# Substitutions in a helical minibinder against a ferritin-like protein

The starting design was a 63-residue minibinder that laid two helices along a mostly helical face of its target, a ferritin-like domain-containing protein from Alphaproteobacteria.

Target sequence: MKTRTLDDLFPDLLRDVWYAGRKILKALPEMACGAQSADLKAAFEKHRDDTEIHVERLQQVFDIPGKTCPAIEGIPDEGEEVPEAFKESPALDAGLVAAAQAVAHYEISRYGSLRNWAKTLGQGEIAEILQTTLDEEEKTDDALTALADRSINRAVLKAA

Starting binder sequence: GKSPGEKALEAAISILEAFLEDDERFMDELDEDDDEDREFREDVEATQAHLQDALNILRSLLS

All structures and outcomes here are model predictions, and none was checked by experiment.

On the binder's first helix, A8 sat against target M31 and L96, I15 against target K23, I24 and A27, and F19 among target A20, I24, V103 and Y106. Binder D23, R25 and E29 formed salt bridges with target R110, D16 and R4, respectively. On the second helix, binder F40 lay against target L13, R110, S113 and W117, while binder T47, H50, L51, A54, L58 and L61 followed the target from Y106 back to A91.

## L16F, L51V and A54L

The variant with L16F, L51V and A54L was predicted to associate less readily than the starting design. Binder F16 reached beyond target A99 to A102 and V103, and binder L54 added target A99, but the shorter V51 lost target A102. Binder A12 and I15 also gave up contacts, so the extra bulk may have shifted the first helix.

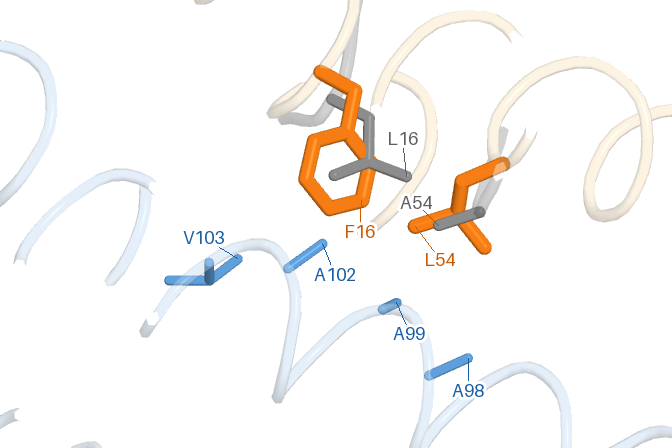
L16F and A54L beside target A98, A99, A102 and V103, with old side chains gray, new ones orange and target residues blue. Each close-up shows one of several predicted models, with close polar atoms joined by dashes; some don't hold up in repeat predictions, and the text doesn't count them.

## A11L, F26D and L51I

With A11L, F26D and L51I, predicted binding held about steady. Binder L11 kept the alanine's partners, target A27 and E30, while I51 only grazed the surface. Binder D26 abandoned the ring's contacts with target L9, D12 and L13 and put a negative charge near target D16. That looked costly, and the contacts did not explain the tolerance.

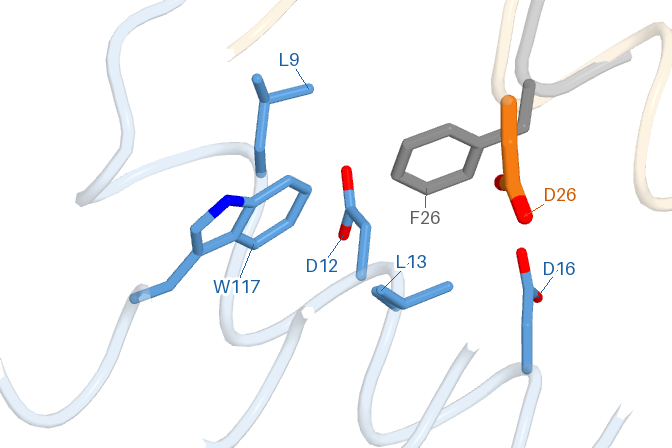
F26D near target L9, D12, L13 and D16.

## A11R, F19Q and F40L

Bearing A11R, F19Q and F40L, the binder was expected to bind less strongly. Its R11 gained salt bridges to target E30 and E78, but Q19 retained only target Y106 and L40 only target W117. Losing the hydrophobic coverage of both rings probably outweighed the new charge pairs.

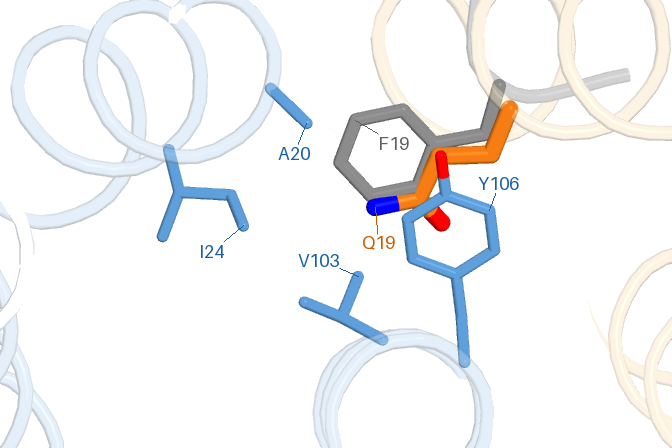
F19Q beside target A20, I24, V103 and Y106.

## G5L, L16F and L30K

The G5L, L16F and L30K variant associated far less readily in the prediction. Binder L5 met target G34 and L92, which the glycine had only brushed, and K30 found no stable partner. Binder F16 again reached target V103, while binder F19 lost it and P4 left target C33. Crowding was plausible, though no single substitution could be blamed.

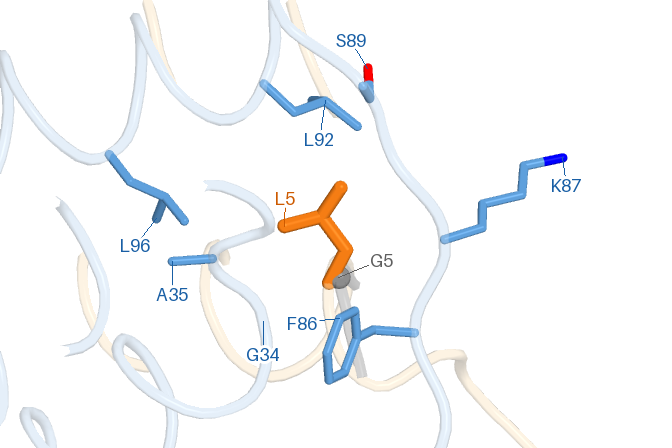
G5L near target G34, F86, L92 and L96.

## A8L, R25K and L58Y

For A8L, R25K and L58Y, the computed verdict on binding was much worse. The complex could not be placed reliably, leaving the new contacts unknown. Binder A8 had fitted against target M31 and L96, R25 had paired with target D16, and L58 had covered target G95 and A99. Larger side chains at 8 or 58 may not have fitted.

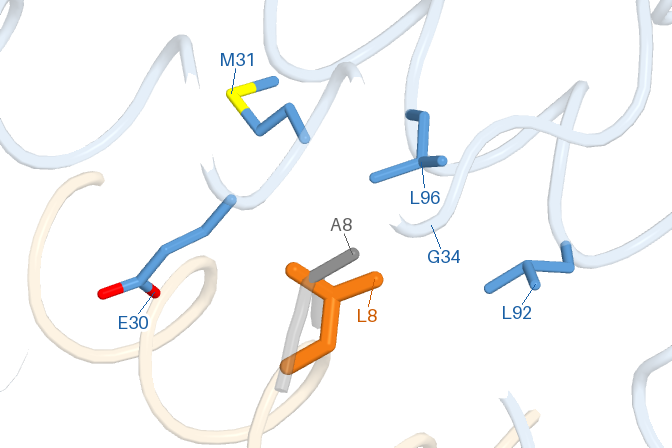
A8L near target E30, M31, G34 and L96.

## K7R, I15F and T47L

Carrying K7R, I15F and T47L, the binder was predicted to bind far less strongly. Its R7 formed a salt bridge with target E30, F15 traded target K23 for M31 and V103, and L47 added target S109 to H105 and Y106. These apparent gains did not account for the drop, although the bulkier side chains may have strained the fit.

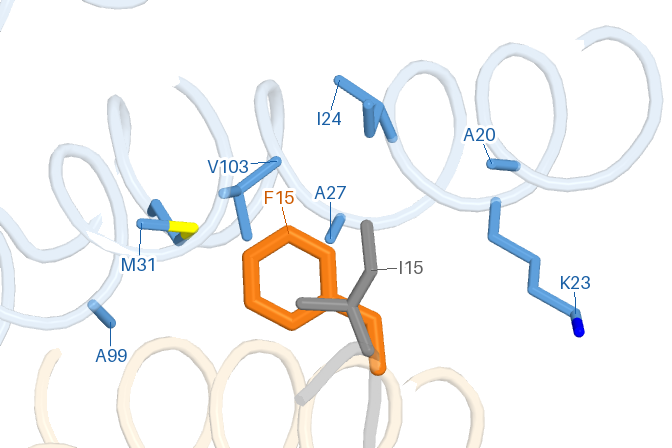
I15F among target K23, I24, A27, M31 and V103.

## E6R, A8H and L51R

The E6R, A8H and L51R variant was modelled as associating much less readily. Binder H8 left target M31 and L96 to hydrogen-bond with target E30 and lie against C33 and G34. Binder R6 stayed unengaged, and R51 hardly reached target A102. Binder S3, P4 and A11 all lost contacts, suggesting that the start of the helix had been displaced.

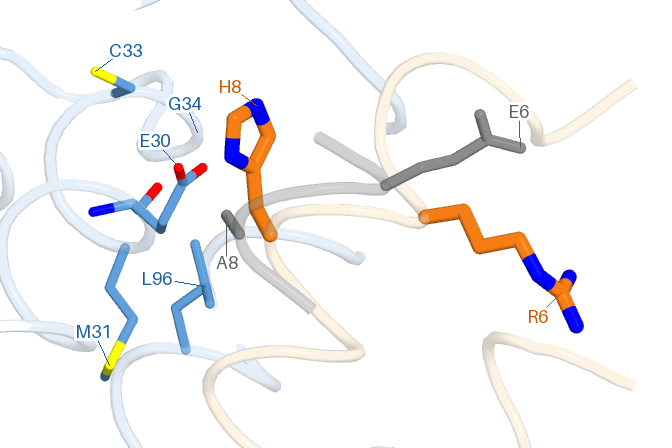
A8H and E6R, with target E30, M31, C33, G34 and L96.

## G5F, A11Y and E36V

After G5F, A11Y and E36V, predicted binding was essentially unchanged. Binder F5 rested on target L92, and Y11 added target K26 to A27 and E30, so both positions apparently had room for a ring. Binder V36 exchanged a hydrogen bond to target T120 for nonpolar contact with W117, while binder A8 lost target M31. Gains and losses may have cancelled.

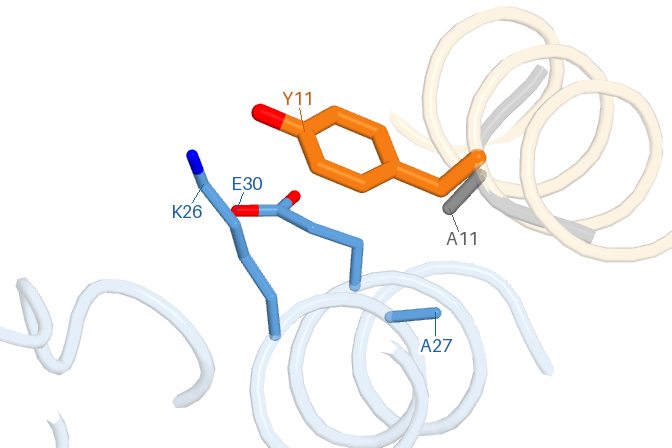
A11Y beside target K26, A27 and E30.

## A8D, D22N and L58A

With A8D, D22N and L58A, the binder was expected to hold the target far more weakly. Its D8 left the hydrophobic site, a poor environment for a carboxylate, and hydrogen-bonded to the backbone of target G34. Binder A58 no longer reached target G95 or A99. A new hydrogen bond from binder N22 to target Y106 apparently could not compensate.

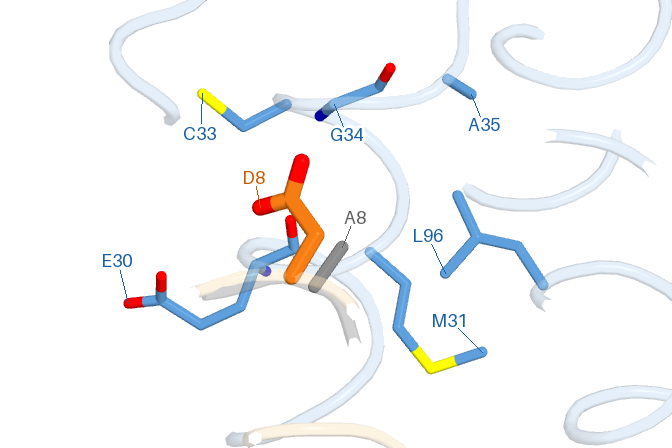
A8D near target E30, M31, G34 and L96.

## A8Y, E29Y and V44Y

The variant combining A8Y, E29Y and V44Y was predicted to associate less readily. Binder Y8 lay against target E30, C33, G34 and V82 instead of M31 and L96, and binder S3, P4 and A11 again lost contacts, probably through displacement. Binder Y29 touched target R4 and L9 but gave up the salt bridge, while Y44 leaned on target R110.

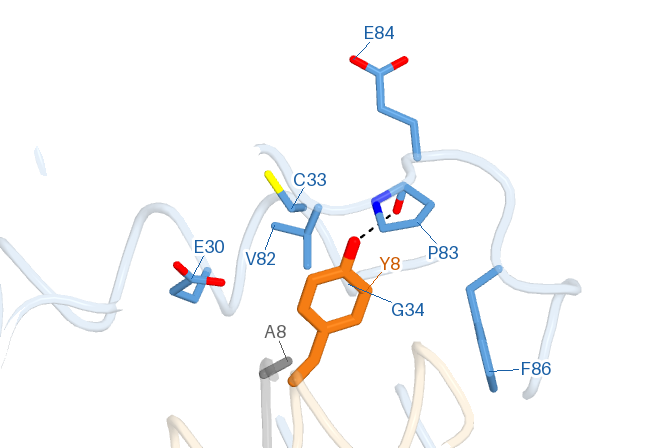
A8Y beside target E30, C33, G34 and V82.

## L9F, E29N and D31E

For L9F, E29N and D31E, computed binding stayed about level. Binder F9 added target L96 to L92, while neutral N29 lost the salt bridge to target R4. In the binder's loop, the longer E31 hydrogen-bonded to target T3, and D34 paired with target K2. These polar contacts may have offset the loss.

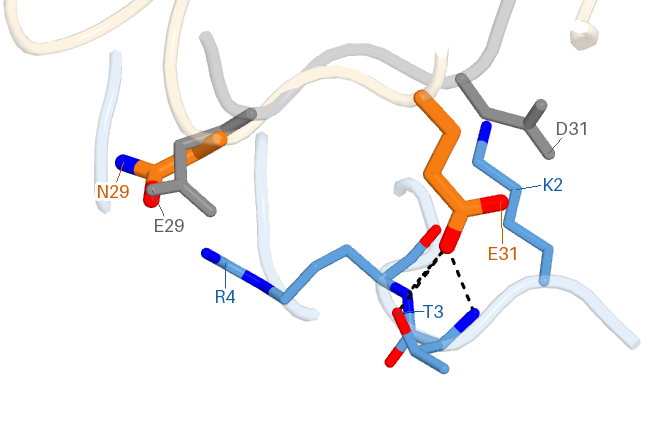
D31E and E29N near target K2, T3 and R4.

## A8L, D23N and A54V

Bearing A8L, D23N and A54V, the binder bound far less strongly in the model. Its L8 touched target E30 and G34 rather than M31 and L96, and binder P4 and A11 lost their partners. Since leucine is hydrophobic, size was the likelier problem. Binder N23 traded the salt bridge to target R110 for contact with Y106, and V54 added target A102.

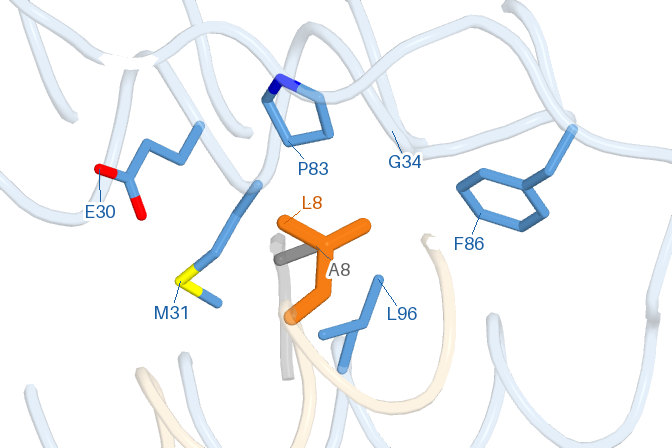
A8L with target E30, M31, G34 and L96.

## G5N, A8N and L61V

The G5N, A8N and L61V variant was expected to associate far less readily. Binder N5 merely brushed target L92, and V61 touched both target A91 and L92. Binder N8 met only target G34, while S3 and P4 lost target F86 and C33, respectively. Even a modest polar side chain seemed unable to take the alanine's place.

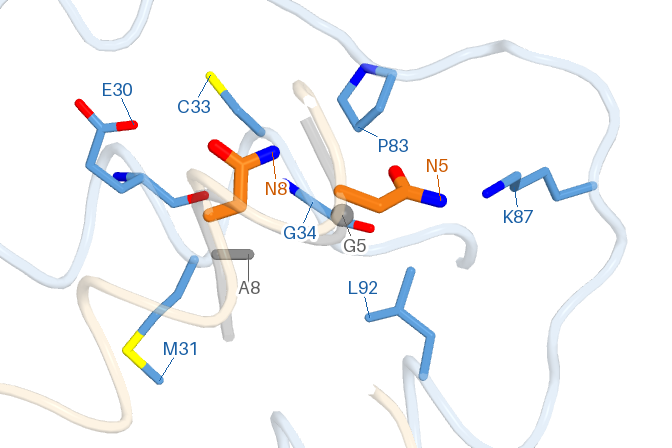
A8N and G5N near target M31, C33, G34 and L92.

## G5Q, A18S and T47V

With G5Q, A18S and T47V, predicted binding improved, and all three were carried forward in the new best design so far. Binder Q5 settled against target F86 and L92, although S3 lost F86. Binder S18 kept its contact with target K23 and added a hydrogen bond. Binder V47 replaced threonine's hydroxyl with a methyl group, perhaps suiting the rings of target H105 and Y106 without adding bulk. Their separate contributions were unresolved.

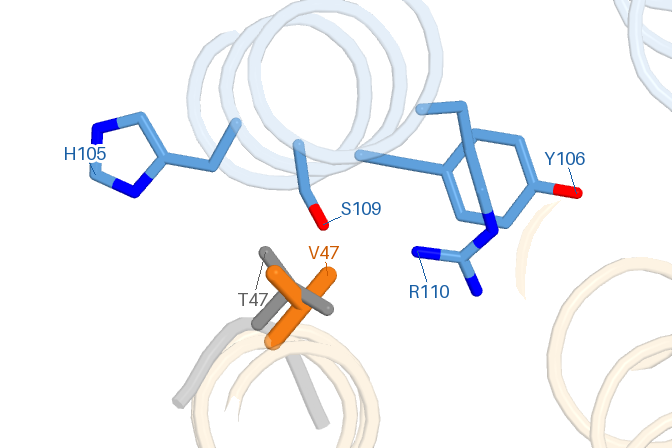
T47V beside target H105, Y106, S109 and R110.

## K7R, F19L and D23N

Given K7R, F19L and D23N, the binder was predicted to bind about as strongly as the best design so far. Its R7 again paired with target E30, and N23 replaced the salt bridge to target R110 with a hydrogen bond. Binder L19 lost target A20 and I24 but kept V103 and Y106, suggesting that leucine could do part of the ring's job.

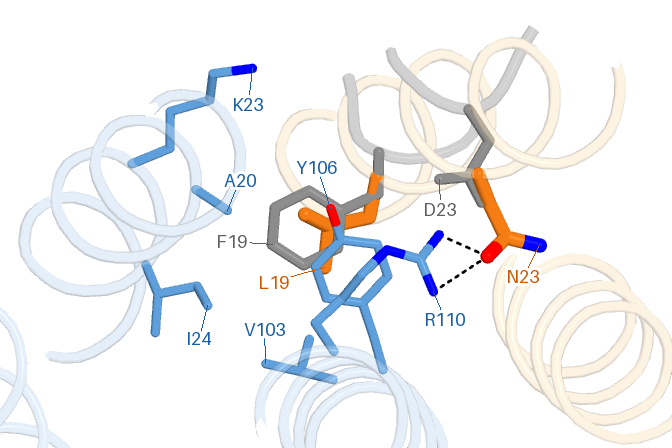
F19L and D23N near target A20, I24, V103, Y106 and R110.

## D23N, V44A and Q48E

The D23N, V44A and Q48E variant was computed to associate more readily, becoming the best design so far with all three substitutions retained. Binder N23 hydrogen-bonded to target R110 and lay against Y106, while A44 stayed marginal and E48 made no lasting contact. Binder F26 moved from target L9 and D12 toward R110, and R25 lost its salt bridge. The smaller A44 may have allowed a closer fit, but no substitution was isolated, and D23N had accompanied other outcomes too.

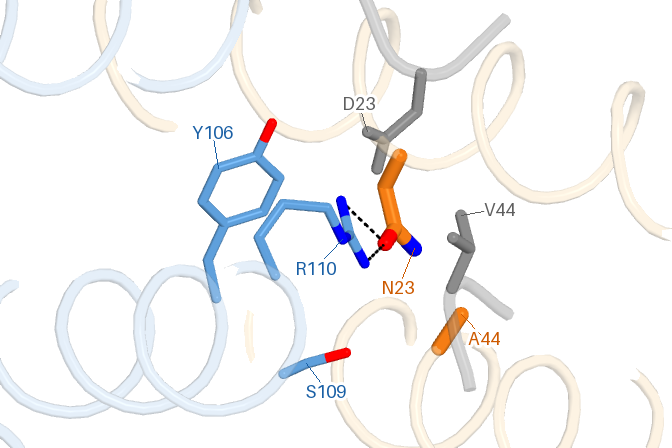
D23N and V44A beside target Y106, S109 and R110.

## F26W, L30N and F40Y

For F26W, L30N and F40Y, predicted binding worsened relative to the best design so far. Binder W26 lost target W117, Y40 lost target N116, and N30 gave up a faint contact with W117. Binder E29 also lost its salt bridge to target R4, and E36 its hydrogen bond to target N116. The larger, more polar rings may have fitted this region less snugly.

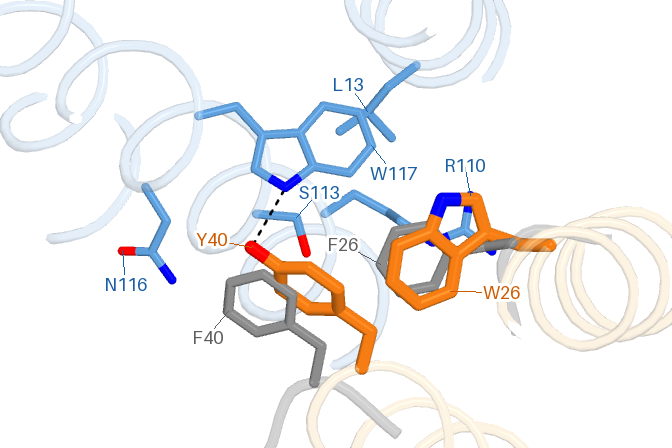
F26W and F40Y among target L13, R110, S113, N116 and W117.

## The final design and what the target wants

The best design overall carried G5Q, A18S, D23N, V44A, T47V and Q48E. It was predicted to bind far better than the start, with a confidently modelled interface.

Final binder sequence: GKSPQEKALEAAISILESFLEDNERFMDELDEDDDEDREFREDAEAVEAHLQDALNILRSLLS

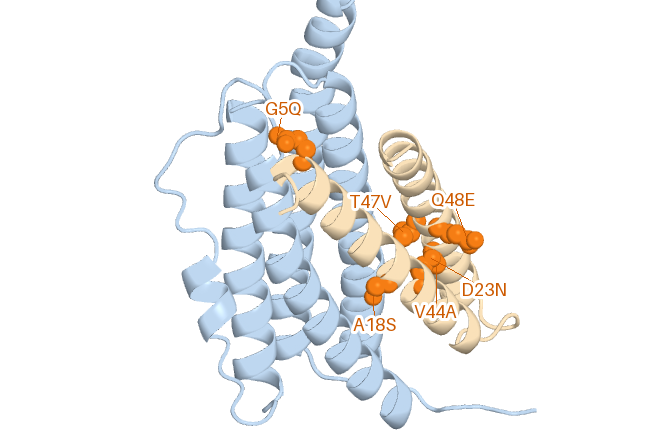
The final complex, with the target pale blue, the binder pale orange and side chains that differ from the start as orange spheres.

The predictions favor alanine at binder position 8, against target M31 and L96. Every variant with a larger residue there fared worse, although each carried other substitutions. They also favor hydrophobic coverage from binder I15 over target I24 and A27, and from F19, or possibly leucine, over target V103 and Y106. Phenylalanines at binder 26 and 40 suit the region around target S113 and W117, though one variant tolerated aspartate at 26. Along the second helix, the favored set is V47 against target H105 and Y106, H50 and L51 against target A102, A54 against target A98, and L58 against target G95.

Around that core, the predictions favor neutral polar side chains: binder Q5 resting on target F86 and L92, S18 hydrogen-bonding to target K23, and N23 to target R110. These arrived alongside other substitutions, so their individual value is uncertain. The models argue against enlarging binder position 8 and, more tentatively, against extra bulk at 15, 16 and 54. They also discourage relying on added salt bridges to target E30, since no variant that gained one improved predicted binding.